# Single-residue changes in a nanobody against a gamma-glutamylcyclotransferase AIG2-like protein

The target is a gamma-glutamylcyclotransferase AIG2-like domain-containing protein from Candidatus Roizmanbacteria.

Target sequence: MIQYSMDPALKKVVFTFGTLYEPRITKALLGELPEYFDAELVGFSIYRGGPDQLPDKVKQDIIAHRGSLGGLTYHFAKPDDSENVITGRAWMITDLQEKILDAWERYPAWYQKQDVEVQDKQGHLKKAFVYTQDGDGDLVDLAVFERVPGGVQEYISEAKRVREDVLNHI

Starting nanobody, numbered sequentially along the chain: EVQLVESGGGLVQPGGSLRLSCVGSGRTDSIKFMGWYRQAPGQEPEFLARIWRGGKAFYADSVKGRFTISRDLAKSTVYLQMDYLKPEDTAVYYCNARELGSTDDAWGQGTQVTVSS

Structure prediction before any mutation:
């Protein structure tokens, strides 16, 4: 029997490909940078949403915290059985870090979680989850996908605010 | 359930080529990916190549450029073309597959490849 690669603990590995791919943002959000490995998610595509596609409650919450929706774009993954490959990072996180990520993603009101398997650089499949949406959006051409539109520093500031809010509401 | 049968192994001289075949029983539209591993005595199994449902192929660095995975959907068959074989490629070669919705792989019985003068 050929043994499949050793996996990390289930349900505590998150795959990120957008703003949380960037370690500076992830560290600001999670407090410390989790262990991670580069990974690929096969059979998913990235979609782009804008202000008009936001649920009304989420739109109002974003306006309350950020002042406006101007220039807002967001990305989400959906499975589609394509040959598309999303490149990203798989982070080994604690239960507390997952709660902070849930707040960042506004789970379950906006993003959902989907159990997946991601492929590491050695071809091993590792169990993880990814935040997804069922909503509408424009299919993103992966050749021009920009992980952190608008710059890193604004996201670091927002990440720190989200983290402090979660920690103060234990 | 998918059942897999490998063939095409054998003895080959260094620098030679072999093509392995893996025939699957079942519908190929229910298979998420098929791939190849190898295991030499006393070593851990080594991933070699995988071809996903959408056609994307991946290779381990150790065989990239020498090995090619391909498939014939009409025959429910995946192939591993192995070129420029070295004594270090000597191993039992296994085909595997994963069905949509499954967390477990199906495995073939293995086929021996021996690279020796």
């Amino acid at each position: 029997m050929i043994q499949y690669s050793m996996d990390p603990a289930l349900k505590k590995v998150v795959f990120t490909f957008g703003t949380l791919y960037e370690p500076r943002i992830t560290k600001a959000l999670l407090g410390e940078l989790p262990e991670y490995f580069d990974a690929e998610l096969v059979g998913f595509s990235i979609y782009r949403g804008g202000p008009d596609q936001l649920p009304d409650k989420v739109k109002q919450d974003i306006i309350a915290h950020r002042g406006s929706l101007g220039g807002l774009t967001y990305h989400f993954a959906k499975p589609d059985d394509s040959e598309n490959v999303i490149t990203g990072r798989a982070w080994m996180i604690t239960d507390l870090q997952e709660k902070i990520l849930d707040a960042w993603e506004r789970y379950p009101a906006w993003y959902q979680k989907q159990d997946v398997e991601v492929q590491d650089k050695q071809g091993h499949l590792k169990k993880a989850f990814v935040y997804t949406q069922d909503g509408d959006g424009d299919l993103v051409d992966l050749a021009v996908f920009e992980r952190v539109p608008g710059g890193v520093q604004e996201y670091i500031s927002e990440a720190k605010r989200v983290r402090e809010d979660v920690l103060n509401h234990i | 359930e998918v059942q897999l049968v490998e063939s095409g192994g054998g003895l080959v001289q260094p620098g030679g080529s072999l093509r392995l075949s893996c025939v699957g029983s079942g519908r190929t539209d229910s298979i998420k990916f098929m791939g190849w591993y190898r295991q030499a005595p006393g070593q851990e199994p080594e991933f070699l190549a995988r071809i996903w449902r959408g056609g994307k192929a991946f290779y381990a660095d150790s065989v990239k450029g020498r090995f090619t995975i391909s498939r014939d959907l009409a025959k429910s068959t995946v192939y591993l073309q192995m070129d420029y074989l070295k004594p270090e490629d000597t191993a039992v070669y296994y085909c595997n597959a994963r069905e949509l919705g499954s967390t477990d792989d199906a495995w073939g019985q293995g086929t021996q490849v021996t690279v020796s003068s």

All structures and binding effects here are computed estimates that only experiments could confirm.

1. As a result of R50→L, predicted affinity decreases. In the parent, R50 of the nanobody's CDR2 hydrogen-bonds to target Q119 and the backbone of target G123, and rests against target L125. Leucine's side chain cannot form these bonds, which may explain why the variant has no reliable modelled placement.

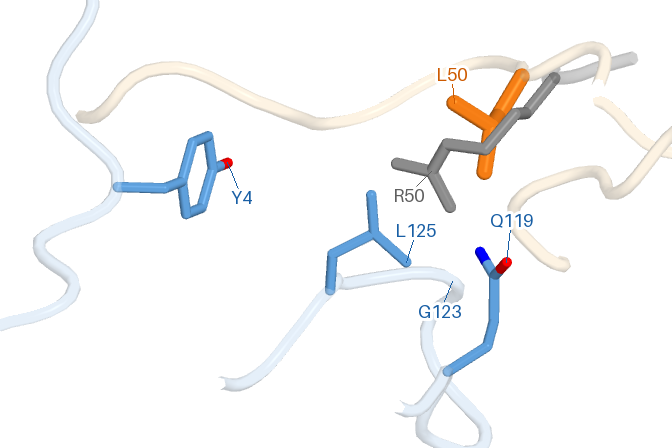
R50→L near target Q119, G123 and L125, with the old side chain gray, the new one orange and target residues blue. Only one of the repeated predictions is pictured each time, with dashes for its possible hydrogen bonds; only those that persist from model to model count as bonds in the text.

2. The R98→Y variant should bind less tightly than the parent. R98, in CDR3, forms a salt bridge with target E117. Tyrosine has no positive charge to offer this glutamate, and the binding geometry becomes uncertain.

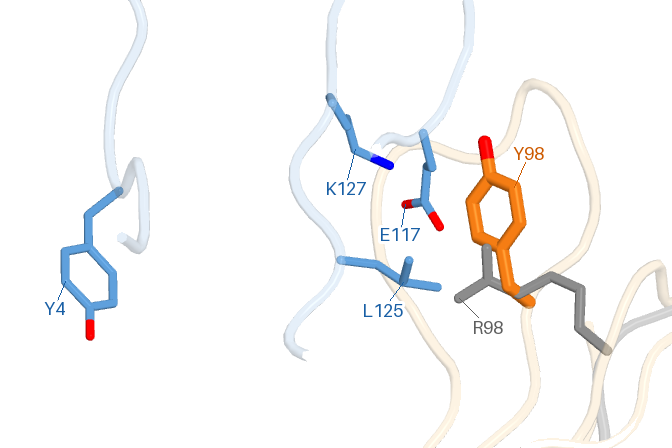
R98→Y beside target E117, L125 and K127.

3. For W52→V, the prediction is a decline from the parent. This CDR2 tryptophan lies against target V42 and L125 and hydrogen-bonds to target Q119. Valine probably cannot span that surface and has no side-chain donor. The variant cannot be placed with confidence.

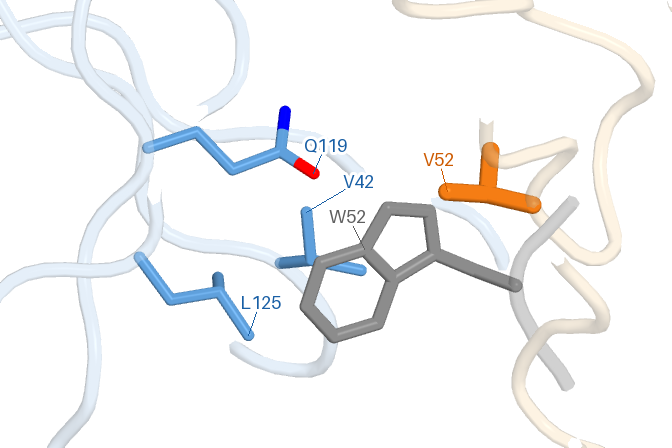
W52→V with target V42, Q119 and L125.

4. Per the model, binding after R50→N moves neither clearly up nor down. Asparagine keeps the hydrogen bond to target Q119 but gives up arginine's contacts with target G123 and L125. A short polar side chain thus seems adequate in this setting, and the starting design remains the parent.

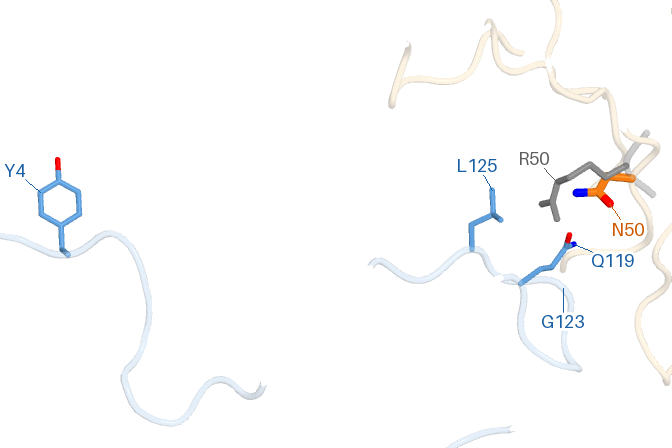
R50→N with target Q119, G123 and L125.

5. Consider G54→R, which is predicted to improve binding. The CDR2 glycine only grazes the target's D81–E83 loop. Arginine lies along D81 and E83, forms a salt bridge with D81 and hydrogen-bonds to its backbone, while the backbones of nanobody residues 53 and 54 bond to E83.

Matching this acidic loop with a positive charge plausibly outweighs the packing lost between nanobody W52 and target L125, and between nanobody F58 and target E40. This variant becomes the parent.

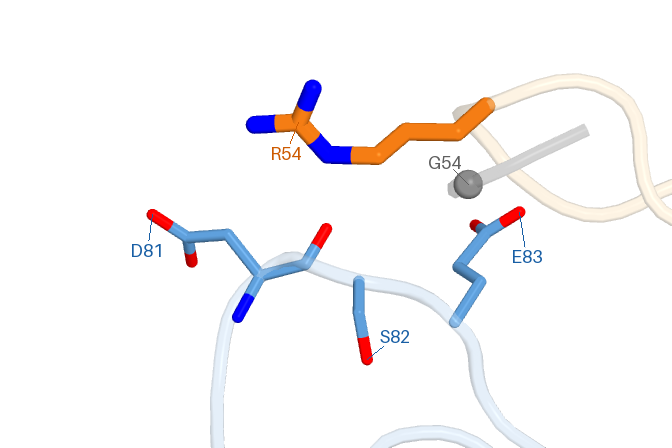
G54→R at target D81, S82 and E83.

6. Predicted affinity for the R50→T variant goes down sharply. Threonine is polar but probably too short to reproduce arginine's bonds to target Q119 and G123 or its packing on target L125. No dependable pose emerges.

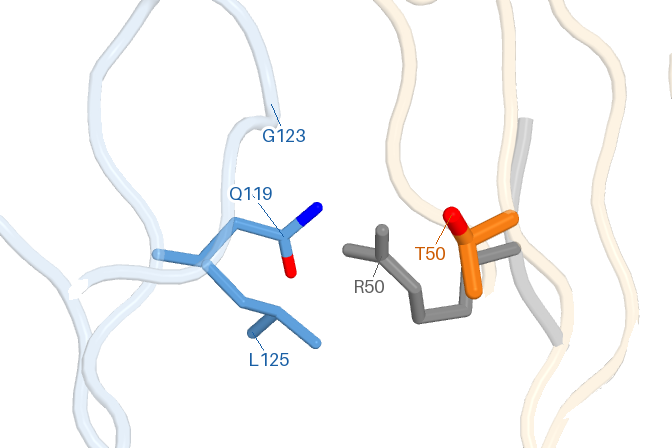
R50→T near target Q119, G123 and L125.

7. As a result of F33→I, computed affinity decreases. The CDR1 phenylalanine packs against target L125, which isoleucine only brushes, and nanobody framework residue F47 loses contact with target Q122. Hydrophobicity alone appears insufficient here without the reach of the ring.

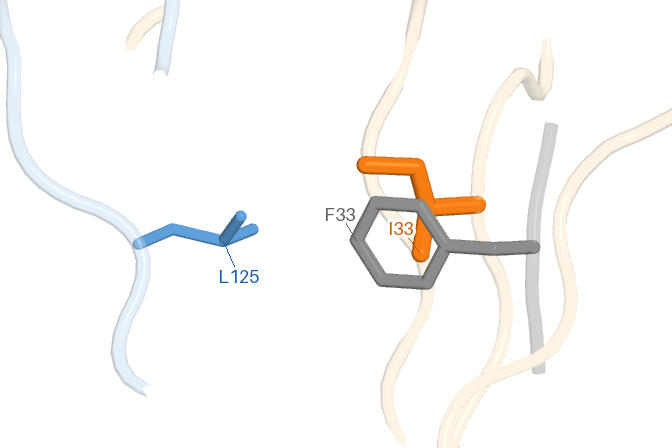
F33→I beside target L125.

8. The F58→D variant should bind about as well as the parent. F58, in CDR2, covers target V42, V85 and Q119. Aspartate trades that packing for a hydrogen bond to Q119 and brings its negative charge close to target E40, while nanobody W52 gains contact with target E83. The gains and losses may cancel, and the change is not kept.

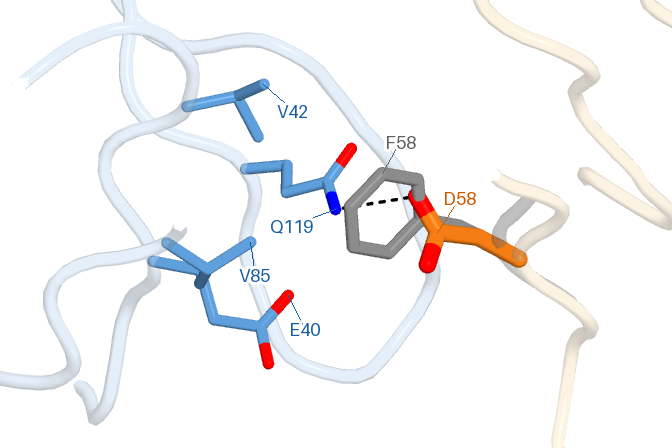
F58→D among target E40, V42, V85 and Q119.

9. For R50→E, the prediction is a steep decline from the parent, with no trustworthy placement. Glutamate reverses the charge and cannot donate the hydrogen bonds that arginine makes to target Q119 and G123. The backbone carbonyl of G123 is probably a poor neighbour for a carboxylate.

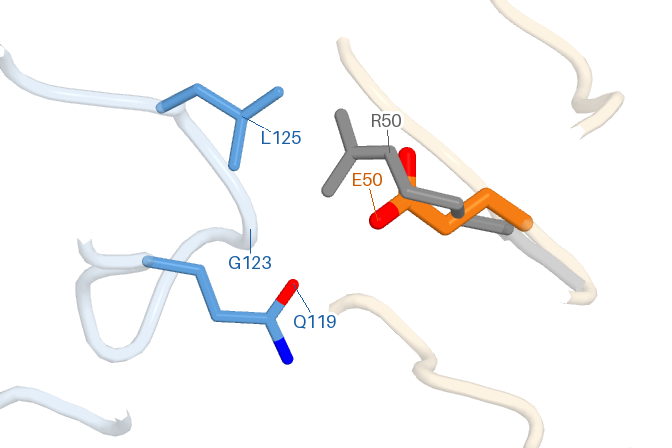
R50→E laid onto the parent's pose, with target Q119, G123 and L125.

10. Per the model, binding after F58→W moves downward. Tryptophan hydrogen-bonds to target E40 and lies against target Q119, K121, Q122 and G123, but leaves target V42 and V85. Nanobody W52 again gains contact with target E83. The contacts do not readily explain the decline, since aspartate also leaves both valines without a predicted cost.

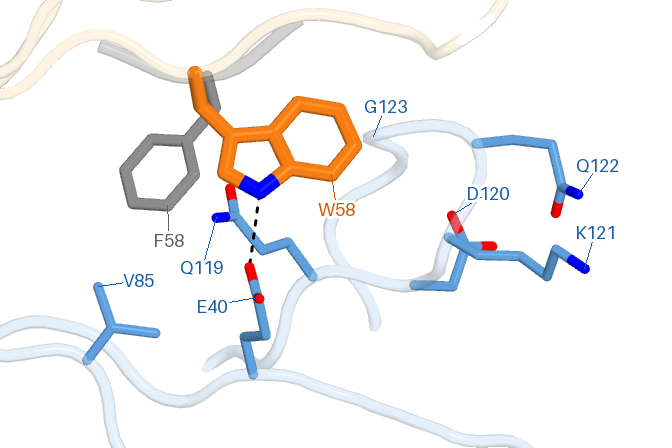
F58→W with target E40, V85 and Q119 through G123.

11. Consider G55→I, which is predicted to worsen binding. This CDR2 glycine makes only glancing contact with target E83, and the variant has no well-defined pose. A branched side chain may crowd the target loop or disfavor a backbone turn that glycine permits.

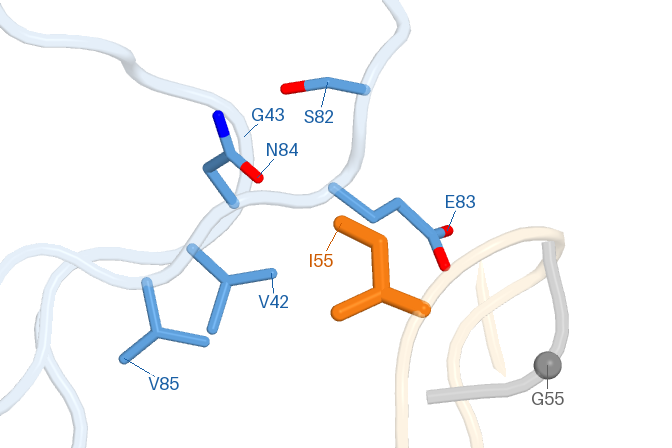
G55→I laid onto the parent's pose, near target V42, G43 and S82 through V85.

12. Predicted affinity for the R50→N variant goes down when the parent carries R54. Arginine's contacts with target Q119, G123 and L125 give way to an uncertain placement. The same change is neutral in variant 4, so tolerance of asparagine appears to depend on the rest of the interface.

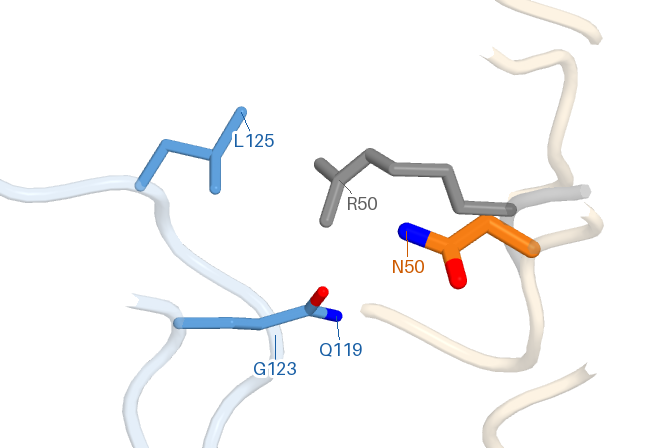
R50→N beside target Q119, G123 and L125.

13. As a result of W52→I, modelled affinity decreases greatly. In this parent, the tryptophan packs against target V42. Isoleucine, like valine, yields no reliable complex, suggesting that a smaller aliphatic group cannot stand in for the broad indole ring.

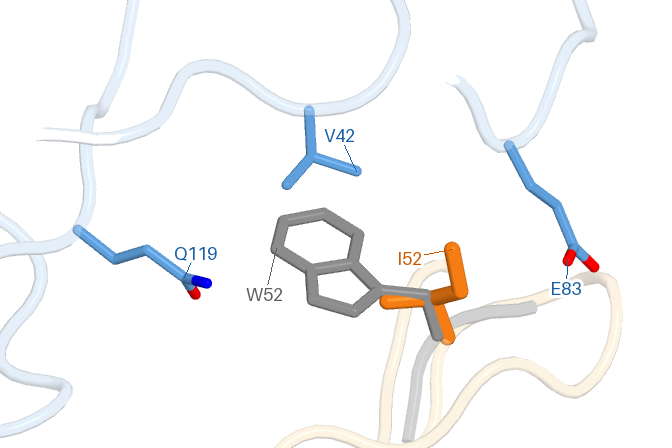
W52→I with target V42, E83 and Q119.

14. The R98→Y variant should bind far less tightly than the current parent. The salt bridge to target E117 is again removed, and the pose is again doubtful. The contacts that nanobody R54 makes elsewhere do not appear to compensate.

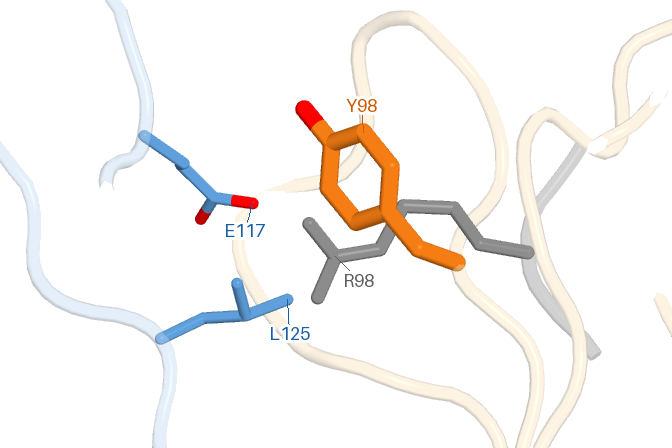
R98→Y near target E117 and L125.

15. For K56→Y, the prediction is a large improvement over the parent. The CDR2 lysine contributes only a backbone hydrogen bond to target E83. Tyrosine keeps it, packs against target V42 and V85, and hydrogen-bonds to target E40. A ring tipped with a hydroxyl seems well suited to this hydrophobic patch with an acidic edge.

The pose also shifts. Nanobody W52 gains contact with target E83 and L125, nanobody F58 exchanges target V42 for K121, and nanobody F47 leaves target Q122. The variant, carrying R54 and Y56, becomes the parent.

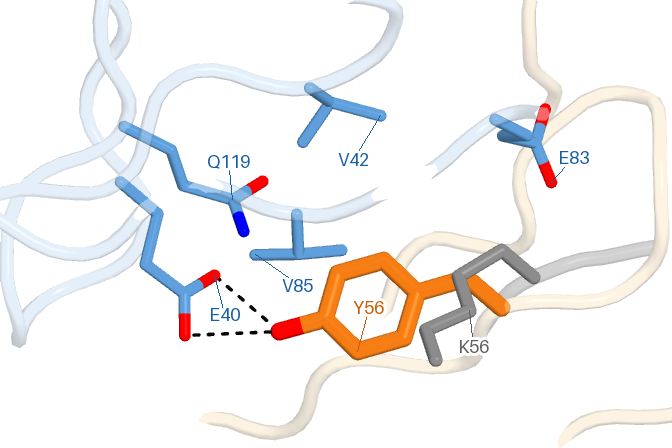
K56→Y among target E40, V42, E83, V85 and Q119.

16. Per the model, binding after Y56→V moves steeply downward. Valine only skims target E83 and V85, losing tyrosine's packing and its bonds to target E40 and E83. Nanobody W52 and G55 also lose contacts with E83, and nanobody F58 with target K121. Tyrosine therefore seems to help seat the whole CDR2 loop.

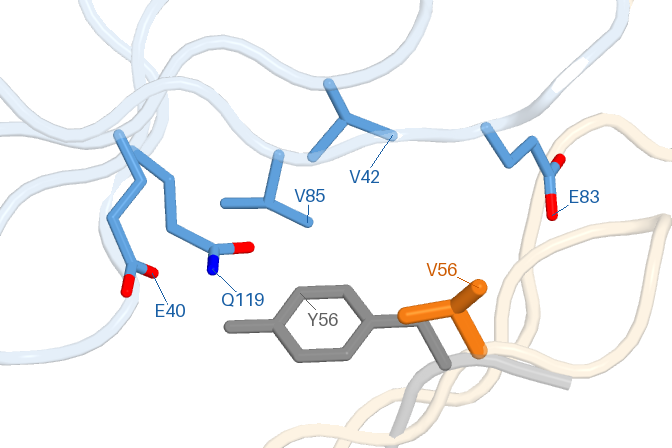
Y56→V among target E40, V42, E83, V85 and Q119.

17. Consider R98→Y in the new parent, where it is predicted to worsen binding markedly. This time tyrosine settles against target E117, but without the salt bridge, and nanobody W52 loses contact with target L125. Declines in all three backgrounds suggest that packing cannot replace the charge pair.

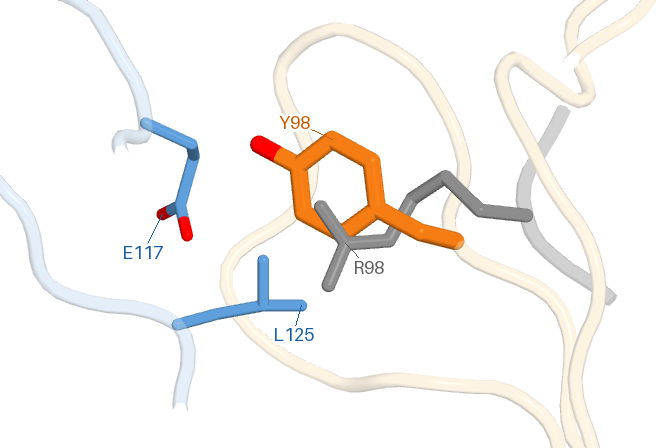
R98→Y with target E117 and L125.

18. Predicted affinity for the W52→V variant goes down substantially. The tryptophan now spans target V42, E83 and L125, and with valine the placement is once more unresolved. The large ring appears necessary even with nanobody R54 and Y56 present.

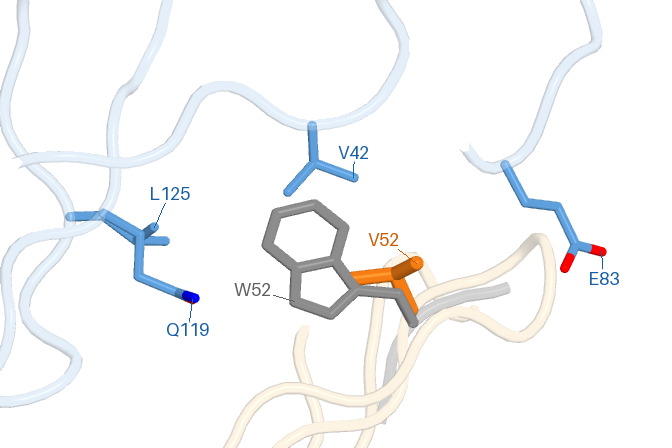
W52→V near target V42, E83, Q119 and L125.

The best design is variant 15, which carries G54→R/K56→Y. It is predicted to bind far better than the starting nanobody, and its interface is modelled with moderate confidence.

Final sequence: EVQLVESGGGLVQPGGSLRLSCVGSGRTDSIKFMGWYRQAPGQEPEFLARIWRRGYAFYADSVKGRFTISRDLAKSTVYLQMDYLKPEDTAVYYCNARELGSTDDAWGQGTQVTVSS

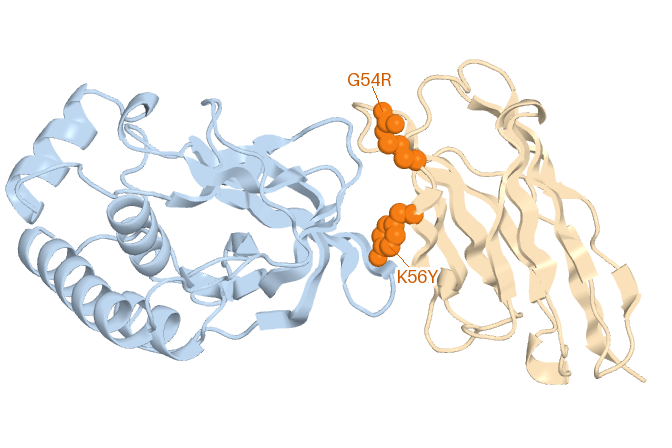
The final complex, with the target pale blue, the nanobody pale orange and side chains that differ from the start as orange spheres.

The predictions favor a binder that covers the target's exposed strand residues with aromatic rings and meets its acidic groups with arginines and hydrogen-bond donors. On the nanobody, that means tyrosine at 56 for target V42, V85 and E40, tryptophan at 52 across target V42, E83 and L125, and phenylalanine at 33 against target L125.

Arginine is favored at nanobody position 50 for target Q119 and G123, and at 98 for target E117. It also suits position 54, where it lies along the target's D81–E83 loop, although the D81 salt bridge is absent from the final model. The backbone of nanobody residues 53–56 bonds to target E83, with glycine preferred over isoleucine at 55. Position 58 is more permissive, accepting aspartate in the one background tested.

The predictions disfavor smaller aliphatic residues at nanobody positions 33, 52 and 56, tryptophan at 58, loss of the positive charge at 98, and replacement of R50, especially by threonine or glutamate.